The starting design is a 71-residue minibinder that lays its second helix along the helices of the bacterial flagellar protein FlgN. Its first helix adds a little contact, and its short tail rests against the target. All structures and binding outcomes here come from computation rather than measurement.

The FlgN target: MQTRSARLADEDGRLLASLLEIEDRNYRRLLRLAWRQNSYMKRQDVHRLEANAADWARHLPGATEARTARERFVRQLGAETALPEGVRVRELLPSLAPGGRREVEASLAVLDRTTARLARQNELNRHLADFCLEMAREEARIYRDVLLDDPAGCYDQGARTCQRGAGGVIVRQA

The starting binder: MSKEEKEEEVEEDVEKIVKLFEKYKEKLDKANDEFSDDSDDDSDDLRTMIFILLLEYVLLQIKMMDNTLPI

Computed backbone of the complex, before any changes:
Amino acid sequence: MQTRSARLADEDGRLLASLLEIEDRNYRRLLRLAWRQNSYMKRQDVHRLEANAADWARHLPGATEARTARERFVRQLGAETALPEGVRVRELLPSLAPGGRREVEASLAVLDRTTARLARQNELNRHLADFCLEMAREEARIYRDVLLDDPAGCYDQGARTCQRGAGGVIVRQA
Amino acid sequence: MSKEEKEEEVEEDVEKIVKLFEKYKEKLDKANDEFSDDSDDDSDDLRTMIFILLLEYVLLQIKMMDNTLPI
Repeated sequence: MQTRSARLADEDGRLLASLLEIEDRNYRRLLRLAWRQNSYMKRQDVHRLEANAADWARHLPGATEARTARERFVRQLGAETALPEGVRVRELLPSLAPGGRREVEASLAVLDRTTARLARQNELNRHLADFCLEMAREEARIYRDVLLDDPAGCYDQGARTCQRGAGGVIVRQA
Repeated sequence: MSKEEKEEEVEEDVEKIVKLFEKYKEKLDKANDEFSDDSDDDSDDLRTMIFILLLEYVLLQIKMMDNTLPI
């Protein structure tokens, strides 16, 4: 096995692990908001969903900043070790002193699990939000048809059904 | 599409949604002040539109998070 000629100080590994931990804490906060987002959509709890969205907006920049800070430091370390551009954290591991490497490995494993969980939850929430949106739009159409008894039966998104009260006609043809 | 272009597009969409959301919330607040009940069709339509806009906002937030994740 070849030994690399460039080595990073133990403190570089500790700082990298710290950046990964900060990034993970930000993602875990967003993951909790994503769990709540799912719950509030299922319950149609508009007030709590709105408050949750405000929390999301407040915390997302911190997550972006944490990721950016870590990416910048990784680029710096890659340059110091003569690694190619686009070096990833795992590619830096052989260049780290054993103590710092062990810390980075631990922090990276935690971050990977958190990001995978958040990505999956985001995908689930996207599908749920699409479903809720379709149901809410259909509910809005039904309310107008039932309450107005209006031949023009216009909707924000159903303009083609409004010309002569054709909303009922289109429904029957479907 | 570049990362900068995707972020700019999402930010523009967010600005539109926030303005519409504030508009409809103001209309709902005004309707509540002017009436003692809310059996009016306009009040129900306003609540439904607010929920629709909130769901659209949620979808934009999910897109922003996907753009942030390192995966």

Each design is compared with the best so far, called the reference, which is initially the starting binder. Substitutions are always in the binder.

Thr48Asp + Gln61Lys is predicted to bind more weakly. Thr48 lay against the target's Ala140, while the aspartate finds no steady partner. Gln61 hydrogen-bonded to the backbone of FlgN's Ala53 and nestled against Trp56, but the lysine only grazes Leu60. The pose shifts, and either substitution could be responsible.

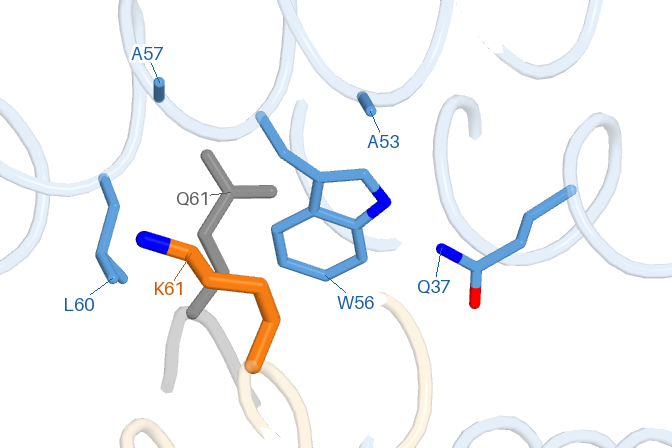
Gln61Lys near the target's Ala53, Trp56 and Leu60, with the old side chain gray, the new one orange and target residues blue. Only one of the repeated predictions is pictured each time, with dashes for its possible hydrogen bonds; only those that persist from model to model count as bonds in the text.

Gln61Lys + Thr68Lys gives a predicted loss. Lys61 has no lasting contact. At the end of the second helix, Lys68 keeps a backbone hydrogen bond to the target's Arg67 but gives up threonine's bond to Thr64. The binder moves, and added positive charge near that arginine may be unhelpful.

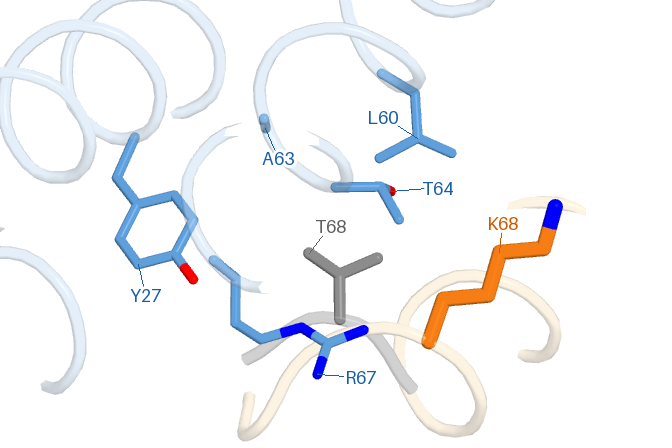
Thr68Lys with FlgN's Ala63, Thr64 and Arg67.

With Leu69Asn, predicted binding is about the same. This tail leucine sat among the target's Tyr27, Thr115, Leu118 and Ala119, whereas the polar asparagine just brushes Glu71. The pose changes and the tail finds FlgN's Arg70, Arg88 and Val89, which may compensate.

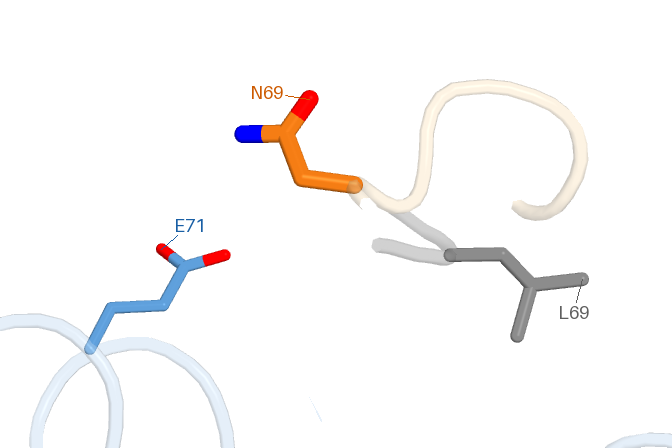
Leu69Asn near the target's Glu71, with the old binder laid onto the new pose.

Tyr57Gln makes no real difference to predicted binding. The tyrosine leaned on FlgN's Ala53, which glutamine hardly reaches, and the binder settles a little differently. The ring seems dispensable.

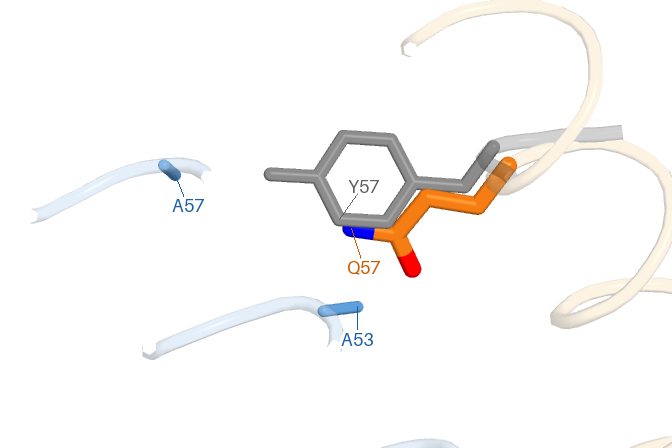
Tyr57Gln beside the target's Ala53 and Ala57.

Thr48Asn + Phe51Lys brings a predicted gain and becomes the reference. Asn48 trades threonine's contact with the target's Ala140 for a hydrogen bond to the backbone of Ala136. Lys51 loses the ring's contact with Ala136 but still lies against Val46, as lysine's long carbon chain allows. This area may suit polar groups, though neither substitution can be credited alone. Both are carried forward.

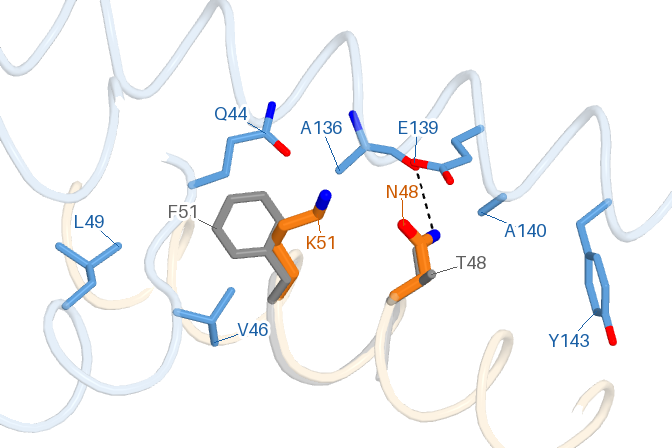
Thr48Asn + Phe51Lys among FlgN's Val46, Ala136, Glu139 and Ala140.

Asp41Val leaves predicted binding about level. In the new reference, Asp41 has no steady partner. Valine reaches the target's Leu147, but a small hydrophobic contact at the edge of the site apparently adds little.

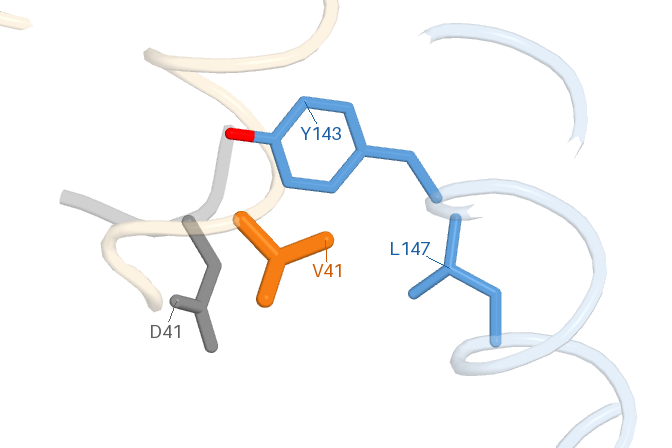
Asp41Val near the target's Tyr143 and Leu147.

Asp41Glu is also predicted to bind much like the reference. Longer than aspartate, the glutamate touches FlgN's Tyr143 and Leu147, and a backbone hydrogen bond forms with Tyr143. Extra contacts need not improve a design.

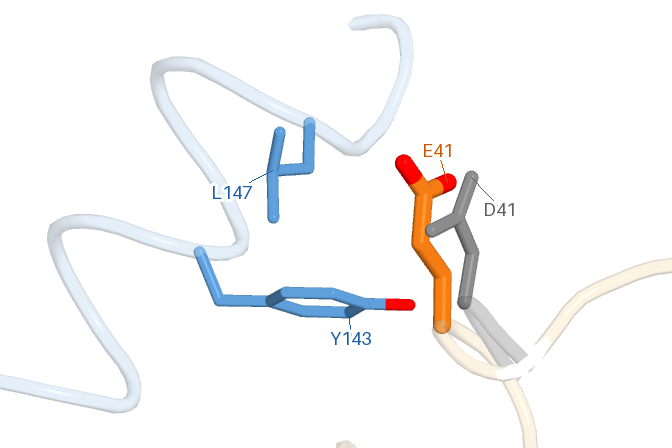
Asp41Glu beside FlgN's Tyr143 and Leu147.

For Pro70Ile, the predicted outcome is essentially unchanged. Proline rested on the target's Tyr27 and Thr115, and isoleucine holds no steady contact. As the pose shifts, the binder's Thr68 meets Tyr27 instead, again suggesting an adaptable tail.

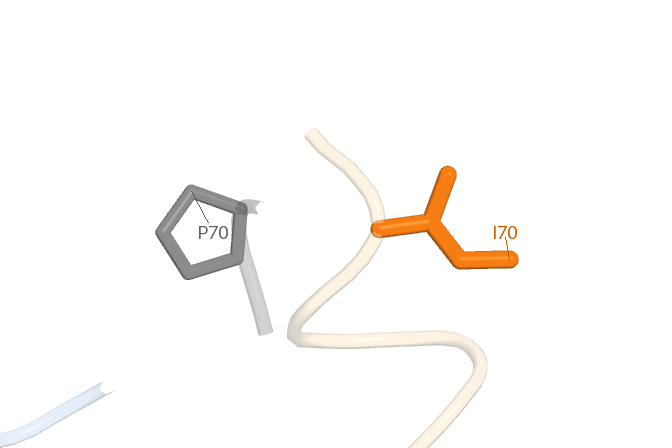
Pro70Ile, with the old binder laid onto the new pose and no target residue close enough to draw.

Ile52Leu produces neither a predicted gain nor a loss. Both side chains, midway along the second helix, sit against FlgN's Leu133, Ala136 and Arg137. They match in size and hydrophobicity, and the different branching seems to be tolerated.

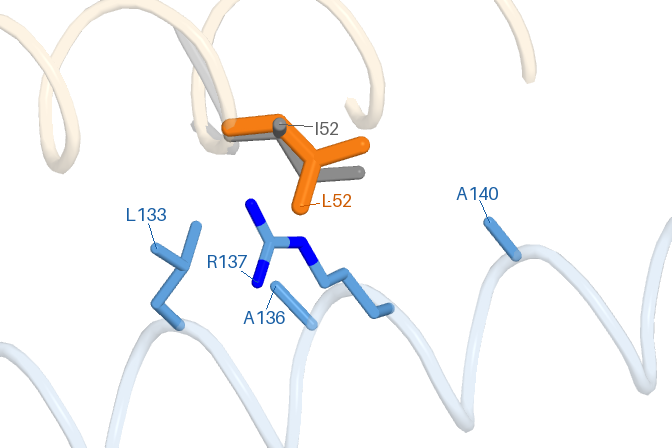
Ile52Leu against the target's Leu133, Ala136 and Arg137.

Glu56Pro + Asp66Asn is predicted to bind far more weakly. Glu56 formed a salt bridge with the target's Arg137, and Asp66 one with Arg126. Both disappear, although Pro56 still touches FlgN's Leu133 and Asn66 still hydrogen-bonds to Asn122. Proline also lacks the backbone NH that a helix needs, so lost charge pairing and a strained helix could both contribute.

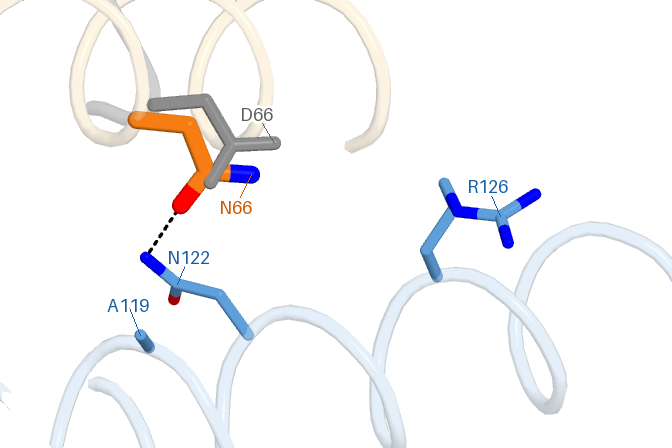
Asp66Asn with FlgN's Ala119, Asn122 and Arg126.

A predicted loss follows from Gln61Val + Thr68Asn. Valine stays against the target's Trp56 but cannot make glutamine's hydrogen bond to Ala53. Asn68 bonds to FlgN's Arg67 while giving up threonine's hold on Ala63 and Thr64, and the pose shifts. Either lost anchor might explain the result.

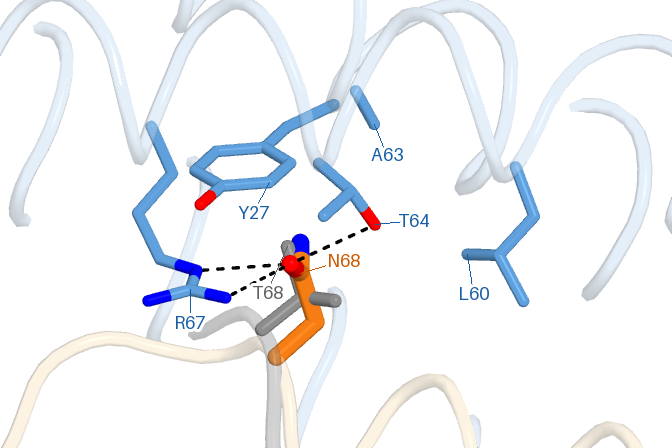
Thr68Asn near the target's Ala63, Thr64 and Arg67.

Lys25Leu + Ile52Phe is predicted to bind more weakly. Lys25, on the first helix, made a salt bridge with the target's Glu50, which uncharged leucine scarcely contacts. Phe52 keeps FlgN's Leu133 but loses Ala136 and Arg137. The ring may fit poorly where leucine was accepted, but its effect cannot be separated from the missing salt bridge.

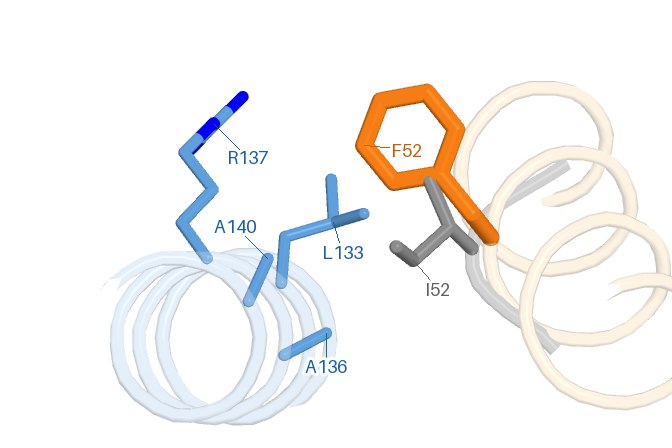
Ile52Phe with FlgN's Leu133, Ala136 and Arg137.

Leu55Tyr has little effect on predicted binding. Tyrosine retains leucine's contacts with the target's Met41, Cys132 and Leu133 and extends to Leu49 and Ala136. The binder's Lys51 also pairs with FlgN's Glu139. There appears to be room for a ring here, with no clear reward for filling it.

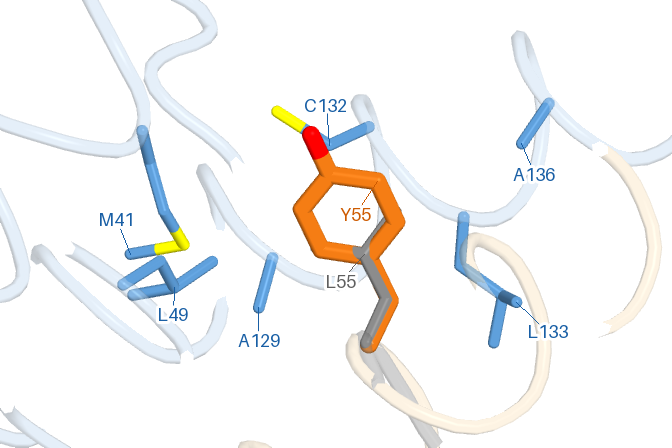
Leu55Tyr among the target's Met41, Leu49, Cys132, Leu133 and Ala136.

Met64Tyr comes out as a predicted loss. Like methionine, tyrosine lies against the target's Leu60, and it adds a hydrogen bond to Thr64. However, the binder's Asn67 loses its backbone hydrogen bond to FlgN's Arg67. The rigid ring may disturb the end of the helix in a way flexible methionine does not.

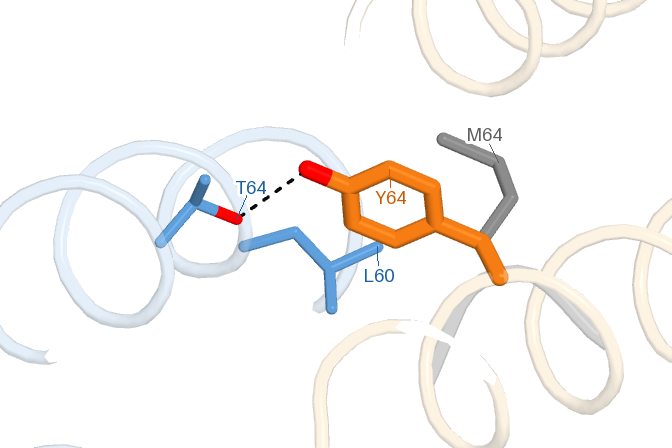
Met64Tyr beside FlgN's Leu60 and Thr64.

Ser43Ile is predicted to bind more tightly, and joins Asn48 and Lys51 in the reference. Neither serine nor isoleucine makes steady contact with FlgN from this spot in the second helix, so the contacts do not explain the gain. An effect on the binder's own fold is one possibility.

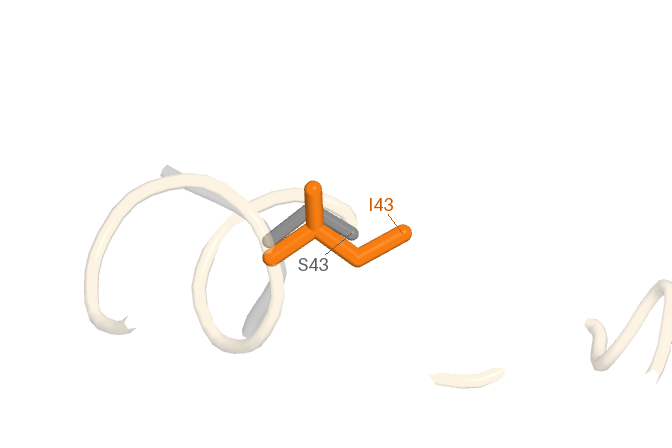
Ser43Ile, with no target residue close enough to draw.

Leu54Thr + Gln61Ile results in a predicted loss. The smaller threonine keeps the target's Leu49 and Glu50 but no longer reaches Val46. Isoleucine preserves glutamine's contact with FlgN's Ala53 and Trp56, without the hydrogen bond. Hydrophobic contact alone may be insufficient at 61, though the change at 54 could also be the cause.

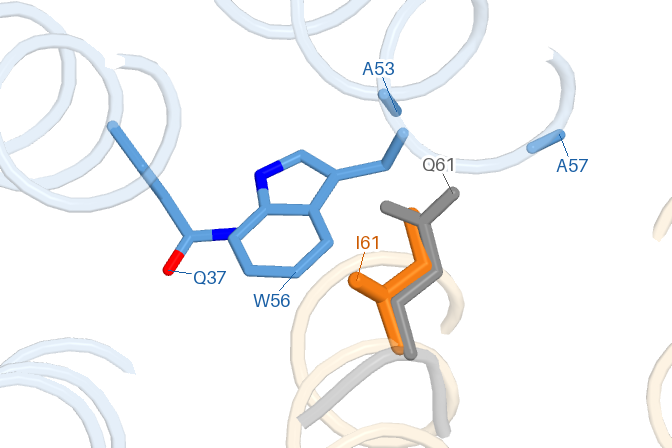
Gln61Ile near the target's Gln37, Ala53 and Trp56.

Gln61Lys on its own is predicted to bind far more weakly. The hydrogen bond to the target's Ala53 backbone is gone, and lysine only skims Trp56 and Ala57. Elsewhere, the binder's Leu55 loses FlgN's Met41, its Met65 loses Leu60, and its Asn67 loses the bond to Arg67. With lysine isolated, the likely reading is that this spot suits a neutral amide that both fits closely and hydrogen-bonds, consistent with the predicted losses whenever Gln61 is replaced.

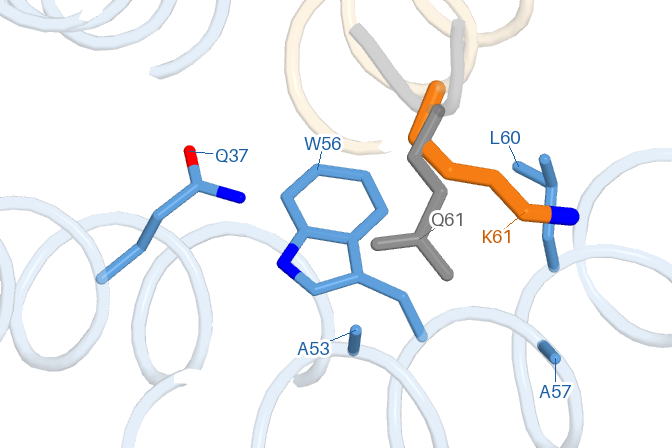
Gln61Lys with FlgN's Ala53, Trp56, Ala57 and Leu60.

The best design overall is Ser43Ile + Thr48Asn + Phe51Lys. It is predicted to bind more tightly than the start, and its interface is modelled with confidence.

Its sequence: MSKEEKEEEVEEDVEKIVKLFEKYKEKLDKANDEFSDDSDDDIDDLRNMIKILLLEYVLLQIKMMDNTLPI

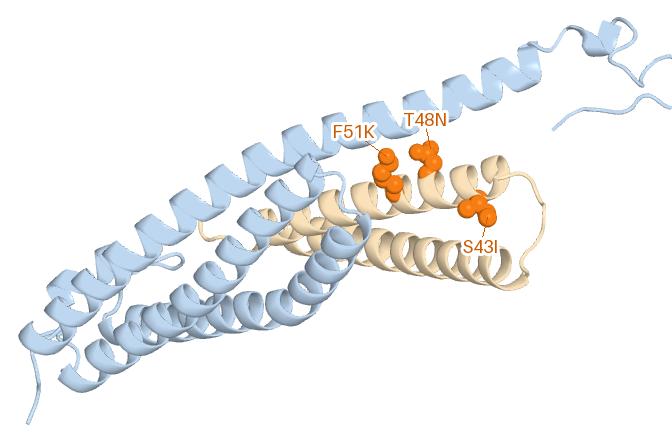
The final complex, with the target pale blue, the binder pale orange and side chains that differ from the start as orange spheres.

Against FlgN, the predictions favor a helix with a hydrophobic face, carried by binder positions 52, 54, 55, 58, 59, 62, 64 and 65. Isoleucine or leucine serves at 52, leucine or tyrosine at 55, and methionine does better than tyrosine at 64. The binder's Met65, never varied here, sits among the target's Tyr27, Leu30, Trp56, Leu60 and Leu118.

They also favor well-placed polar side chains, most clearly Gln61 bonding to the target's Ala53 backbone. The binder's Asn48 and Lys51 help as a pair, reaching FlgN's Ala136 backbone and, in the final model, Gln44 and Glu139. Ile43 helps without steady contact. The binder's Lys25, Glu56 and Asp66 complement the target's Glu50, Arg137 and Arg126, and its Thr68 bonds to Thr64. These four look worth keeping, although each was only changed alongside another residue.

Binder positions 41, 57, 69 and 70 tolerate the substitutions tried. The predictions argue against lysine at 61 and tyrosine at 64 and, less directly, against hydrophobic replacements at 61, phenylalanine at 52, threonine at 54 and proline within the binding helix.